Reading mutations in a minibinder for an AraC regulator

The target is an AraC transcriptional regulator from Actinomycetes, possibly a single domain of it.

Target sequence: MPCYALDRLDDPALDVAGLAGAARLSRRTFDRRFRETTGCSPLQWLLHQRVLHAQHVLSTTDLDIDAVARAGGFTDGVTMRPHFRRIVGVPPQSYRATFRTT

Starting binder, an 80-residue minibinder and the initial running best: MFEEFFKRFAAFLSAESAEEDKNLAEEDIEFLEEMLSELKEAIEEAGGEDTPEGRFYKNQYEQMKKIYEIFKEVLEEIEN

Co-folded model of the target and the binder:
Amino acid sequence: MPCYALDRLDDPALDVAGLAGAARLSRRTFDRRFRETTGCSPLQWLLHQRVLHAQHVLSTTDLDIDAVARAGGFTDGVTMRPHFRRIVGVPPQSYRATFRTT
Amino acid sequence: MFEEFFKRFAAFLSAESAEEDKNLAEEDIEFLEEMLSELKEAIEEAGGEDTPEGRFYKNQYEQMKKIYEIFKEVLEEIEN
Repeated sequence: MPCYALDRLDDPALDVAGLAGAARLSRRTFDRRFRETTGCSPLQWLLHQRVLHAQHVLSTTDLDIDAVARAGGFTDGVTMRPHFRRIVGVPPQSYRATFRTT
Repeated sequence: MFEEFFKRFAAFLSAESAEEDKNLAEEDIEFLEEMLSELKEAIEEAGGEDTPEGRFYKNQYEQMKKIYEIFKEVLEEIEN
């Protein structure tokens, strides 16, 4: 999945020239280094890590899907499910069933 | 520890000023140092890097270490 090119969400030429100077310098550098190191924006990386942590909790506990989602930082299983399916490749309940077949 | 880190990192990404960015980054660095130490202990408790649980913790350790180093680099640049 490609990381989106950064849109001008907060057009700096118009609204934030004074505020953006210092904050953008450090945040822009952080975002650049982050993308160079990880291949994704910080927000995309965070979403990916939330899913991976939920996947681990799902495979190592008997917590229900809503509790698993909350452990991964999601509001509930409904919110987590599309991200989990996209990143892991199967829905959370299907993933758990696969782990129980030893 | 992961849930708390995810909350702290989200707060850092939402910061609106350079001073807030610096303060939150410093807190994330301190939290990450503790987290990296705990992850190393978790690898050993799981039986090393070659067990399934140890490999999970090893992978998390490597990811968090990368983030930790980025935070440190950015803070060094701010101090210039």

Every complex structure here is computed, and every effect on binding is predicted from those structures rather than measured.

Does predicted binding rise after the binder mutation F12W?

Prediction: No, it falls. In the starting design, F12 on the binder's first helix rests against the target's R27 and F30, and its backbone hydrogen-bonds to R27. With tryptophan there, the binder cannot be placed reliably. The larger double ring may not fit the space, though there are no dependable new contacts to confirm this. F12 stays.

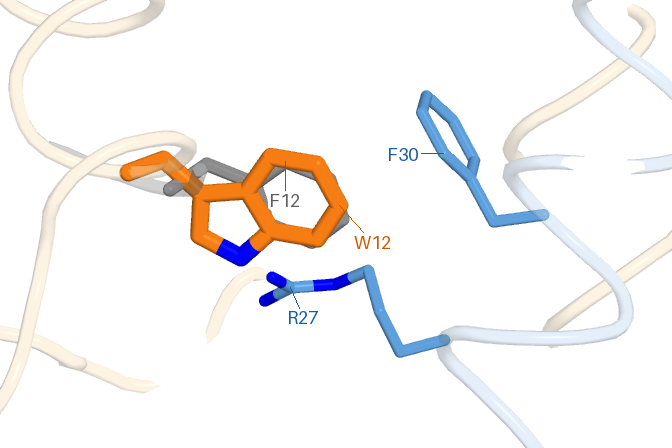
F12W laid onto the earlier design's pose near target R27 and F30, with the old side chain gray, the new one orange and target residues blue. In every panel, a dashed line is a polar contact in that particular model; some don't hold up in repeat predictions, and the text doesn't count them.

Should the E73K design be considered a downgrade from the running best?

Prediction: Yes, a downgrade. E73, on the binder's third helix, forms a salt bridge with the target's R33. Lysine reverses that charge, and the modelled placement becomes uncertain. A reasonable inference is that an attraction to the arginine has turned into repulsion. The starting design remains the running best.

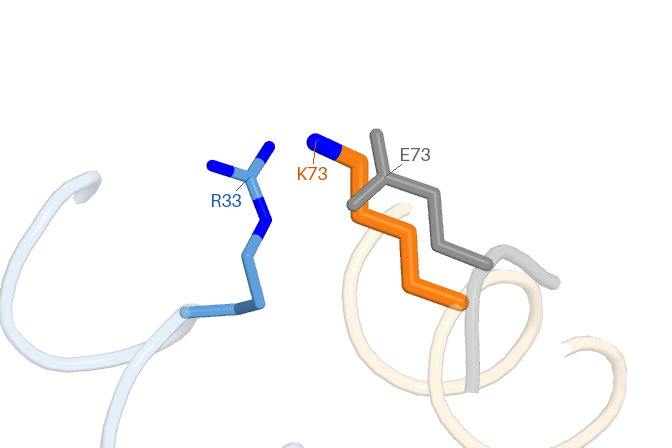
E73K laid onto the earlier design's pose, beside target R33.

What is your best estimate: does A18E strengthen, weaken or preserve binding to the target?

Prediction: It strengthens it, by this estimate. Position 18, on the binder's second helix, lies against the target's A23 both before and after. Elsewhere, binder F56 picks up target H53, while binder M64 leaves target W45. Glutamate might suit this arginine-rich stretch of the target, but it makes no salt bridge, so the contacts do not clearly explain the gain. A18E is carried forward.

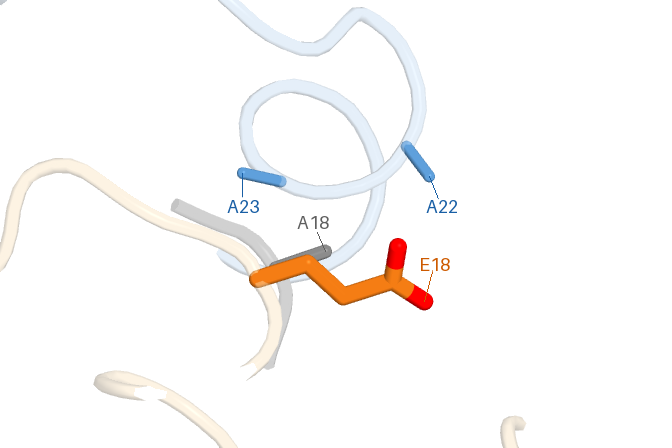
A18E with target A22 and A23.

Compared with the running best, does the design with F5W, L13Y and Q63F have improved predicted binding?

Prediction: No, binding declines sharply. Binder F5 and Q63 both sit against the target's W45, with Q63 also hydrogen-bonding to it, and binder L13 nestles against target P42 and L43. Once all three become larger aromatics, no trustworthy arrangement emerges. Crowding is plausible, as is the cost of losing the hydrogen bond, but no single mutation can be blamed. None is kept.

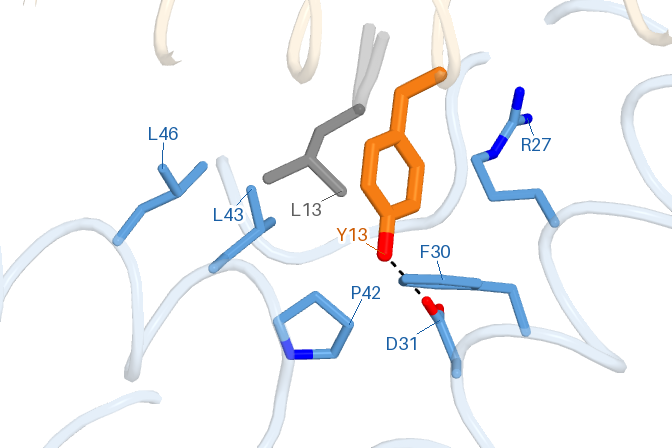
L13Y among target R27, F30, P42, L43 and L46.

True or false: a design with A10D and D21M would outperform the running best in predicted binding?

Prediction: True, it would outperform it. On the binder's second helix, D21 gives up a salt bridge with the target's R27, and M21 instead lies across target S26, R27 and F30. Position 10, on the first helix, only grazes target L46 and R50 as either residue. Binder M64 also regains target W45, while binder F56 and I70 lose target H53 and R33, respectively.

A flexible, nonpolar methionine may gain more by covering this surface than an exposed salt bridge provides, although the acid near target R50 could also help. Both mutations join the running best, with the credit shared.

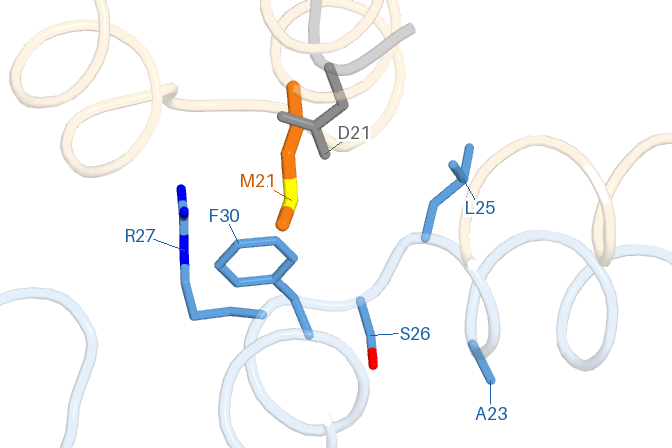
D21M with target S26, R27 and F30.

Is the design with L13N, E18D and L75A expected to be a stronger or weaker binder than the running best?

Prediction: Weaker. Binder L13 contacts the target's P42 and L43 and makes a backbone hydrogen bond to R27, whereas N13 retains only L43. Binder position 18 merely brushes the target with either acid, and position 75 has no consistent contact. A short polar residue against a nonpolar patch is the most visible suspect, though L75A could also loosen the binder's own fold. All three are dropped.

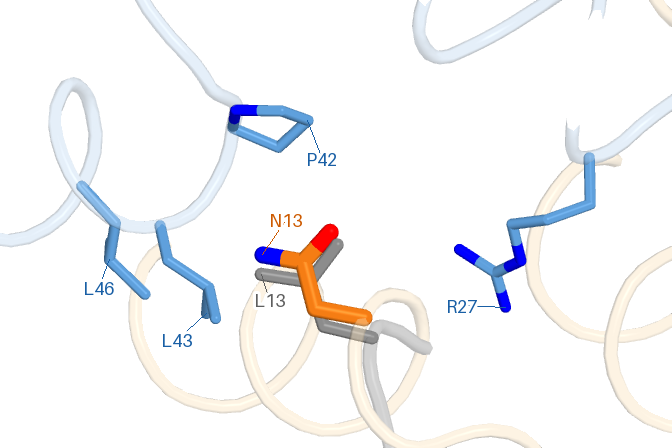
L13N with target R27, P42, L43 and L46.

Does predicted binding rise after F5V?

Prediction: No, it falls steeply. F5, on the binder's first helix, leans on the target's W45, and with valine the model finds no convincing way to dock the binder. Valine branches close to the backbone and is a relatively poor helix former, so the trouble may lie in what it introduces as much as in the ring it removes. F5 stays.

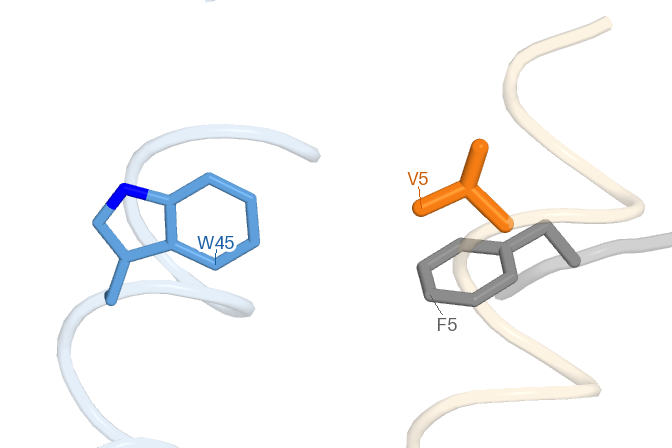
F5V beside target W45.

Would you call the E77M design a downgrade from the running best?

Prediction: No, essentially a lateral move. In the running best, E77 near the end of the binder's third helix forms a salt bridge with the target's R33. M77 only skims target T29 and R33. Binder I78 gains contact with target S26, and binder M21 loses target F30. This salt bridge appears dispensable when the replacement is uncharged, perhaps because binder E73 is still nearby. The running best keeps E77.

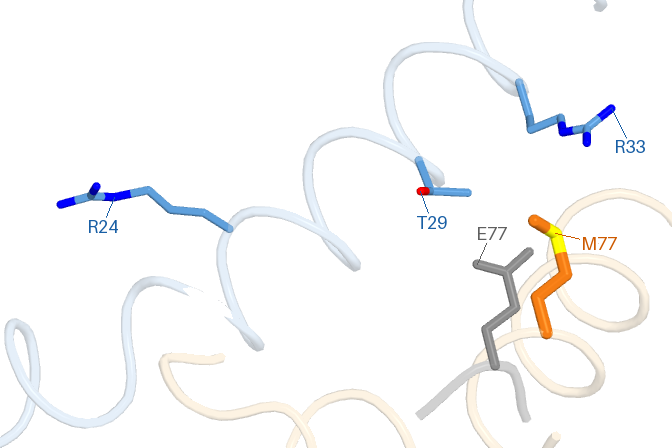
E77M with target R24, T29 and R33.

Would you estimate that F6L together with D10A strengthens, weakens or preserves binding?

Prediction: The pair weakens it, by this estimate. F6, on the binder's first helix, spans the target's L46, Q49, R50 and H53. L6 keeps L46 and Q49 and reaches W45, but lets go of R50 and H53. Binder F2 moves from target H53 to W45 and Q49, and binder L13 and M21 lose target L43 and F30, respectively.

Position 10 stays marginal on returning to alanine. Leucine probably fills this site less well than a broad ring, but the lost charge at 10 may contribute. Neither mutation is kept.

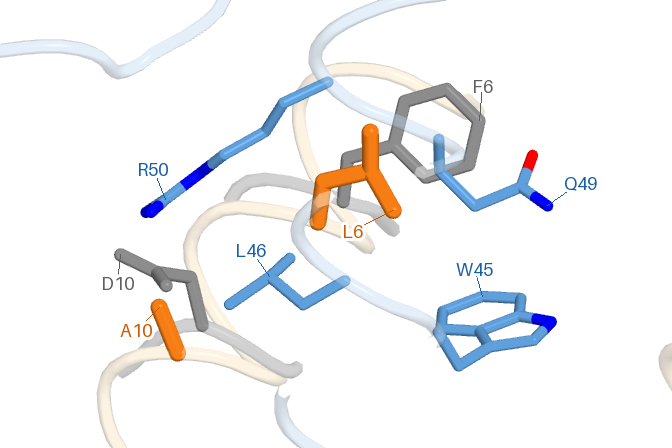
F6L and D10A, with the old binder laid onto the new pose, near target W45, L46, Q49 and R50.

Against the running best, does the design with A25M, Q63E and I67V show improved predicted binding?

Prediction: Yes, binding improves. On the binder's third helix, E63 preserves the hydrogen bond to the target's W45, and V67 touches target F34 and W45 just as isoleucine does. Binder position 25 makes no lasting contact either way. Binder E18 gains a hydrogen bond to target S26, while binder M21 loses target F30.

A charged glutamate may accept the tryptophan's ring NH better than glutamine, and methionine might support the binder's fold. The contacts change too little to settle which mutation matters. All three are carried forward.

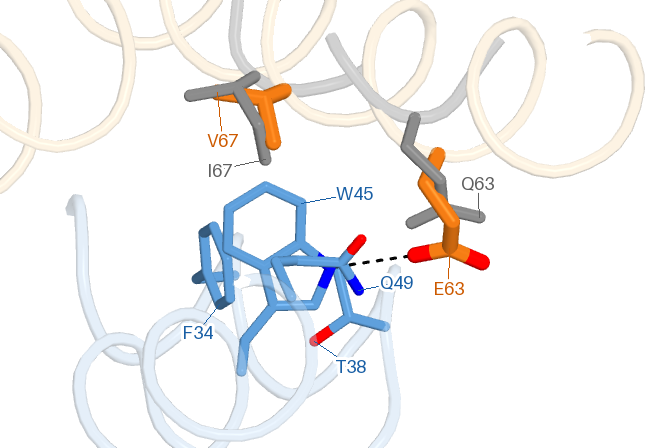
I67V and Q63E with target F34, T38, W45 and Q49.

True or false: a design with S17N, E18R and I70A would beat the running best in predicted binding?

Prediction: False, it would underperform by a wide margin. Binder I70 covers the target's F30, F34 and T37, while A70 reaches only F34. Binder R18 loses the glutamate's contact with target A22 and its hydrogen bond to S26, and N17, in a binder loop, loses a faint touch on target A23. The binder shifts position. Thinner nonpolar packing and a positive charge near the target's arginines could both be responsible. The running best is unchanged.

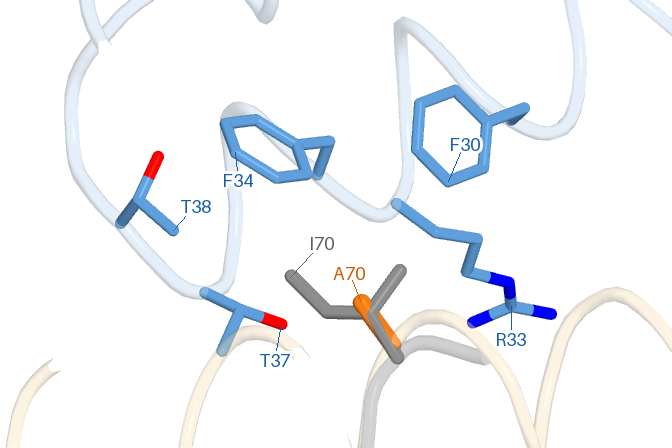
I70A with target F30, R33, F34 and T37.

Is the design with E63R, V67N and E77N predicted to bind more strongly or more weakly than the running best?

Prediction: Much more weakly. All three mutations lie on the binder's third helix. R63 loses the hydrogen bond to the target's W45, N67 keeps W45 but leaves target F34, and N77 forfeits the salt bridge with target R33. The binder moves, and its F6, F9 and Q60 lose target L46, F30 and Q49, respectively.

Since E77M gives up the same salt bridge without predicted harm, the other two mutations are likelier causes. Arginine cannot accept tryptophan's hydrogen bond, and asparagine is a poor match for aromatic neighbours. None is kept.

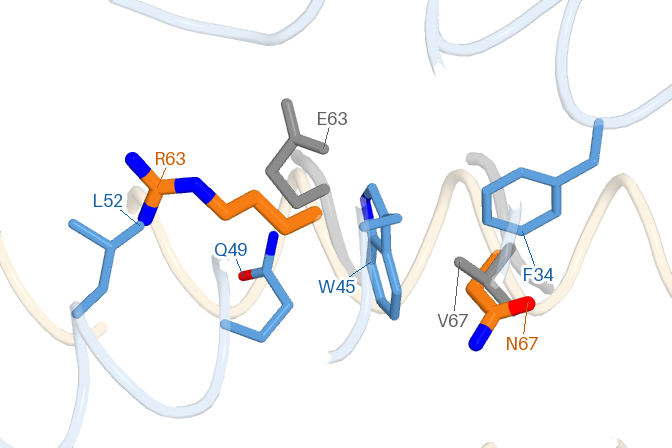
E63R and V67N with target F34, W45, Q49 and L52.

Does predicted binding rise after F5Q and E53S?

Prediction: No, it stays flat. Binder Q5 has only a light touch on the target's W45, and S53, on the binder's third helix, likewise has only a faint hold on target H56, where E53 rests. So a ring at position 5 is not essential, at least in this design. Glutamine is comfortable in helices, which may explain why it fares differently from valine, though the rest of the binder also differs. The running best keeps F5 and E53.

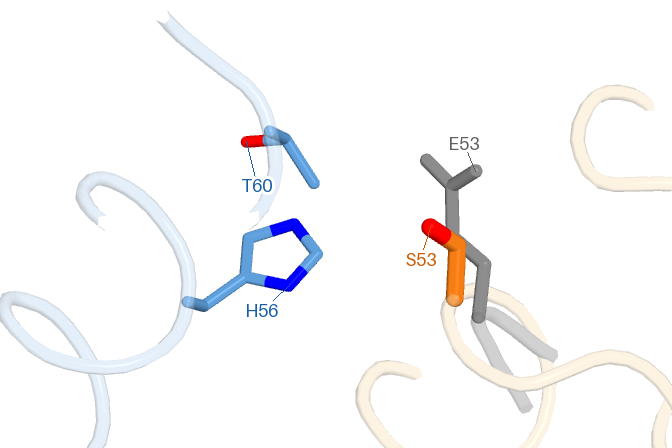
E53S with target H56 and T60.

Should we regard the I78Q design as a downgrade from the running best?

Prediction: Yes, a downgrade. I78, at the end of the binder's third helix, sits against the target's S26, whereas Q78 just grazes target A22 and L25. Binder V74 trades target F30 and R33 for L25, and binder F9 also loses F30. The nonpolar isoleucine seems to help seat this end of the binder, so that its neighbours can cover target F30. I78 stays.

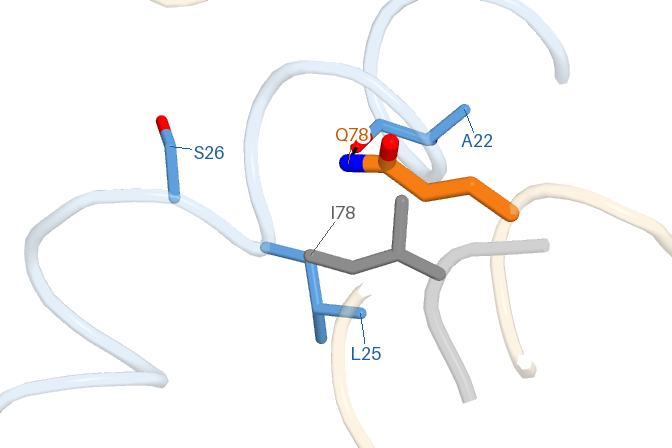
I78Q with target A22, L25 and S26.

By your best estimate, does L13M with Q60N strengthen, weaken or preserve binding?

Prediction: It preserves it, by this estimate. Binder M13 still covers the target's P42 and L43, although the backbone hydrogen bond to target R27 disappears. On the binder's third helix, the shorter N60 loses the hydrogen bond to target Q49. Neither bond looks essential, and a similarly sized nonpolar residue seems sufficient at 13. With no gain, neither mutation is adopted.

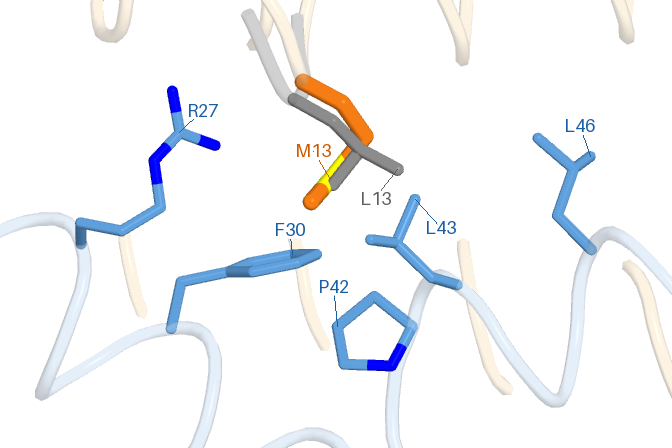
L13M with target R27, P42, L43 and L46.

Compared with the running best, does the F56Y design have improved predicted binding?

Prediction: No, binding is on a par. On the binder's third helix, Y56 keeps the ring contact with the target's H56 and adds a hydrogen bond to target H53. A new bond need not bring a net gain, perhaps because it replaces bonds that both groups could make with water. F56 stays.

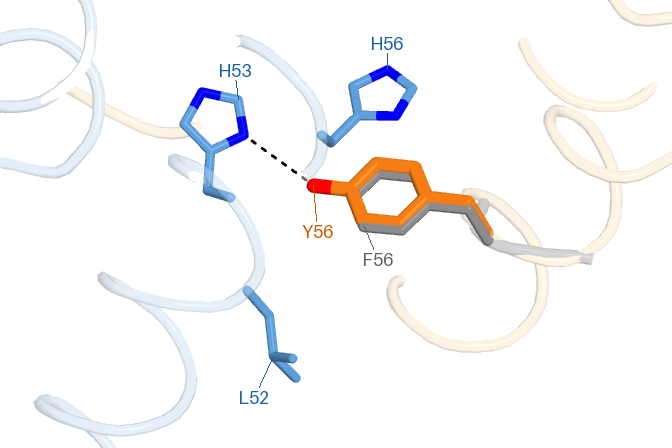
F56Y with target L52, H53 and H56.

True or false: a design with F12Y, F56L and V67A would outperform the running best in predicted binding?

Prediction: False, it would fall far short. Binder F12 rests on the target's F30 and bonds to R27 through its backbone, binder F56 meets target H56, and binder V67 touches target F34 and W45. After the mutations, no reliable complex is found. Trouble at 12 would agree with F12W, but shrinking the other two side chains could matter as much. All three are dropped.

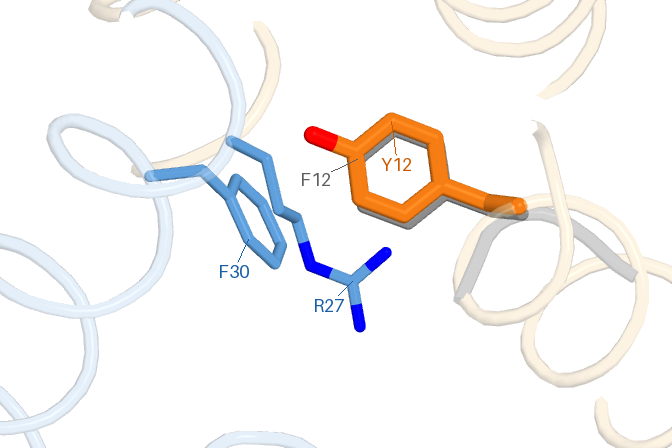
F12Y with target R27 and F30.

The overall best design therefore carries A10D, A18E, D21M, A25M, Q63E and I67V. It is predicted to bind far better than the start, with a confidently modelled interface.

Final sequence: MFEEFFKRFDAFLSAESEEEMKNLMEEDIEFLEEMLSELKEAIEEAGGEDTPEGRFYKNQYEEMKKVYEIFKEVLEEIEN

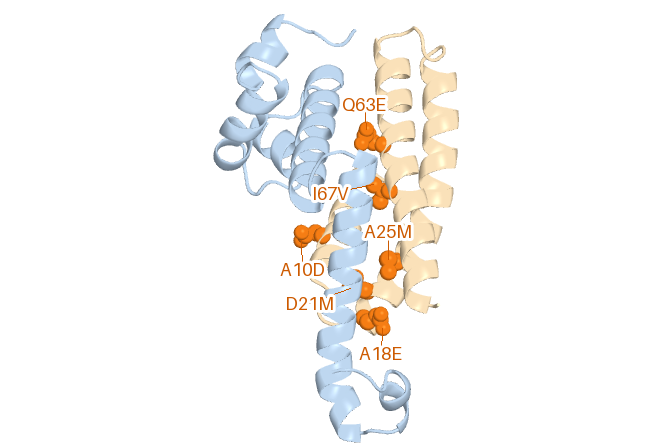
The whole final complex, with the target pale blue, the binder pale orange and side chains that differ from the start shown as orange spheres.

The predictions favor a binder that covers the target's F30, F34, P42, L43, W45 and L46 with well-fitted nonpolar side chains. On the binder's first helix, that means phenylalanine at 6 and 12, leucine or methionine at 13, and the centrally placed F9, which no design tests. On the third helix, it means valine or isoleucine at 67 and isoleucine at 70 and 78. Around this core, the favored designs have glutamate at 18, methionine at 21 against target S26 and R27, and a hydrogen-bond acceptor at 63 for target W45. Binder positions 53, 56, 60 and 77 appear more forgiving.

The predictions argue against valine at binder position 5, tryptophan at 12, glutamine at 78 and lysine at 73 near target R33. With less certainty, because the mutations come in groups, they also discourage larger aromatics at 5, 13 and 63, arginine at 18 or 63, and small or polar replacements at 13, 67 and 70.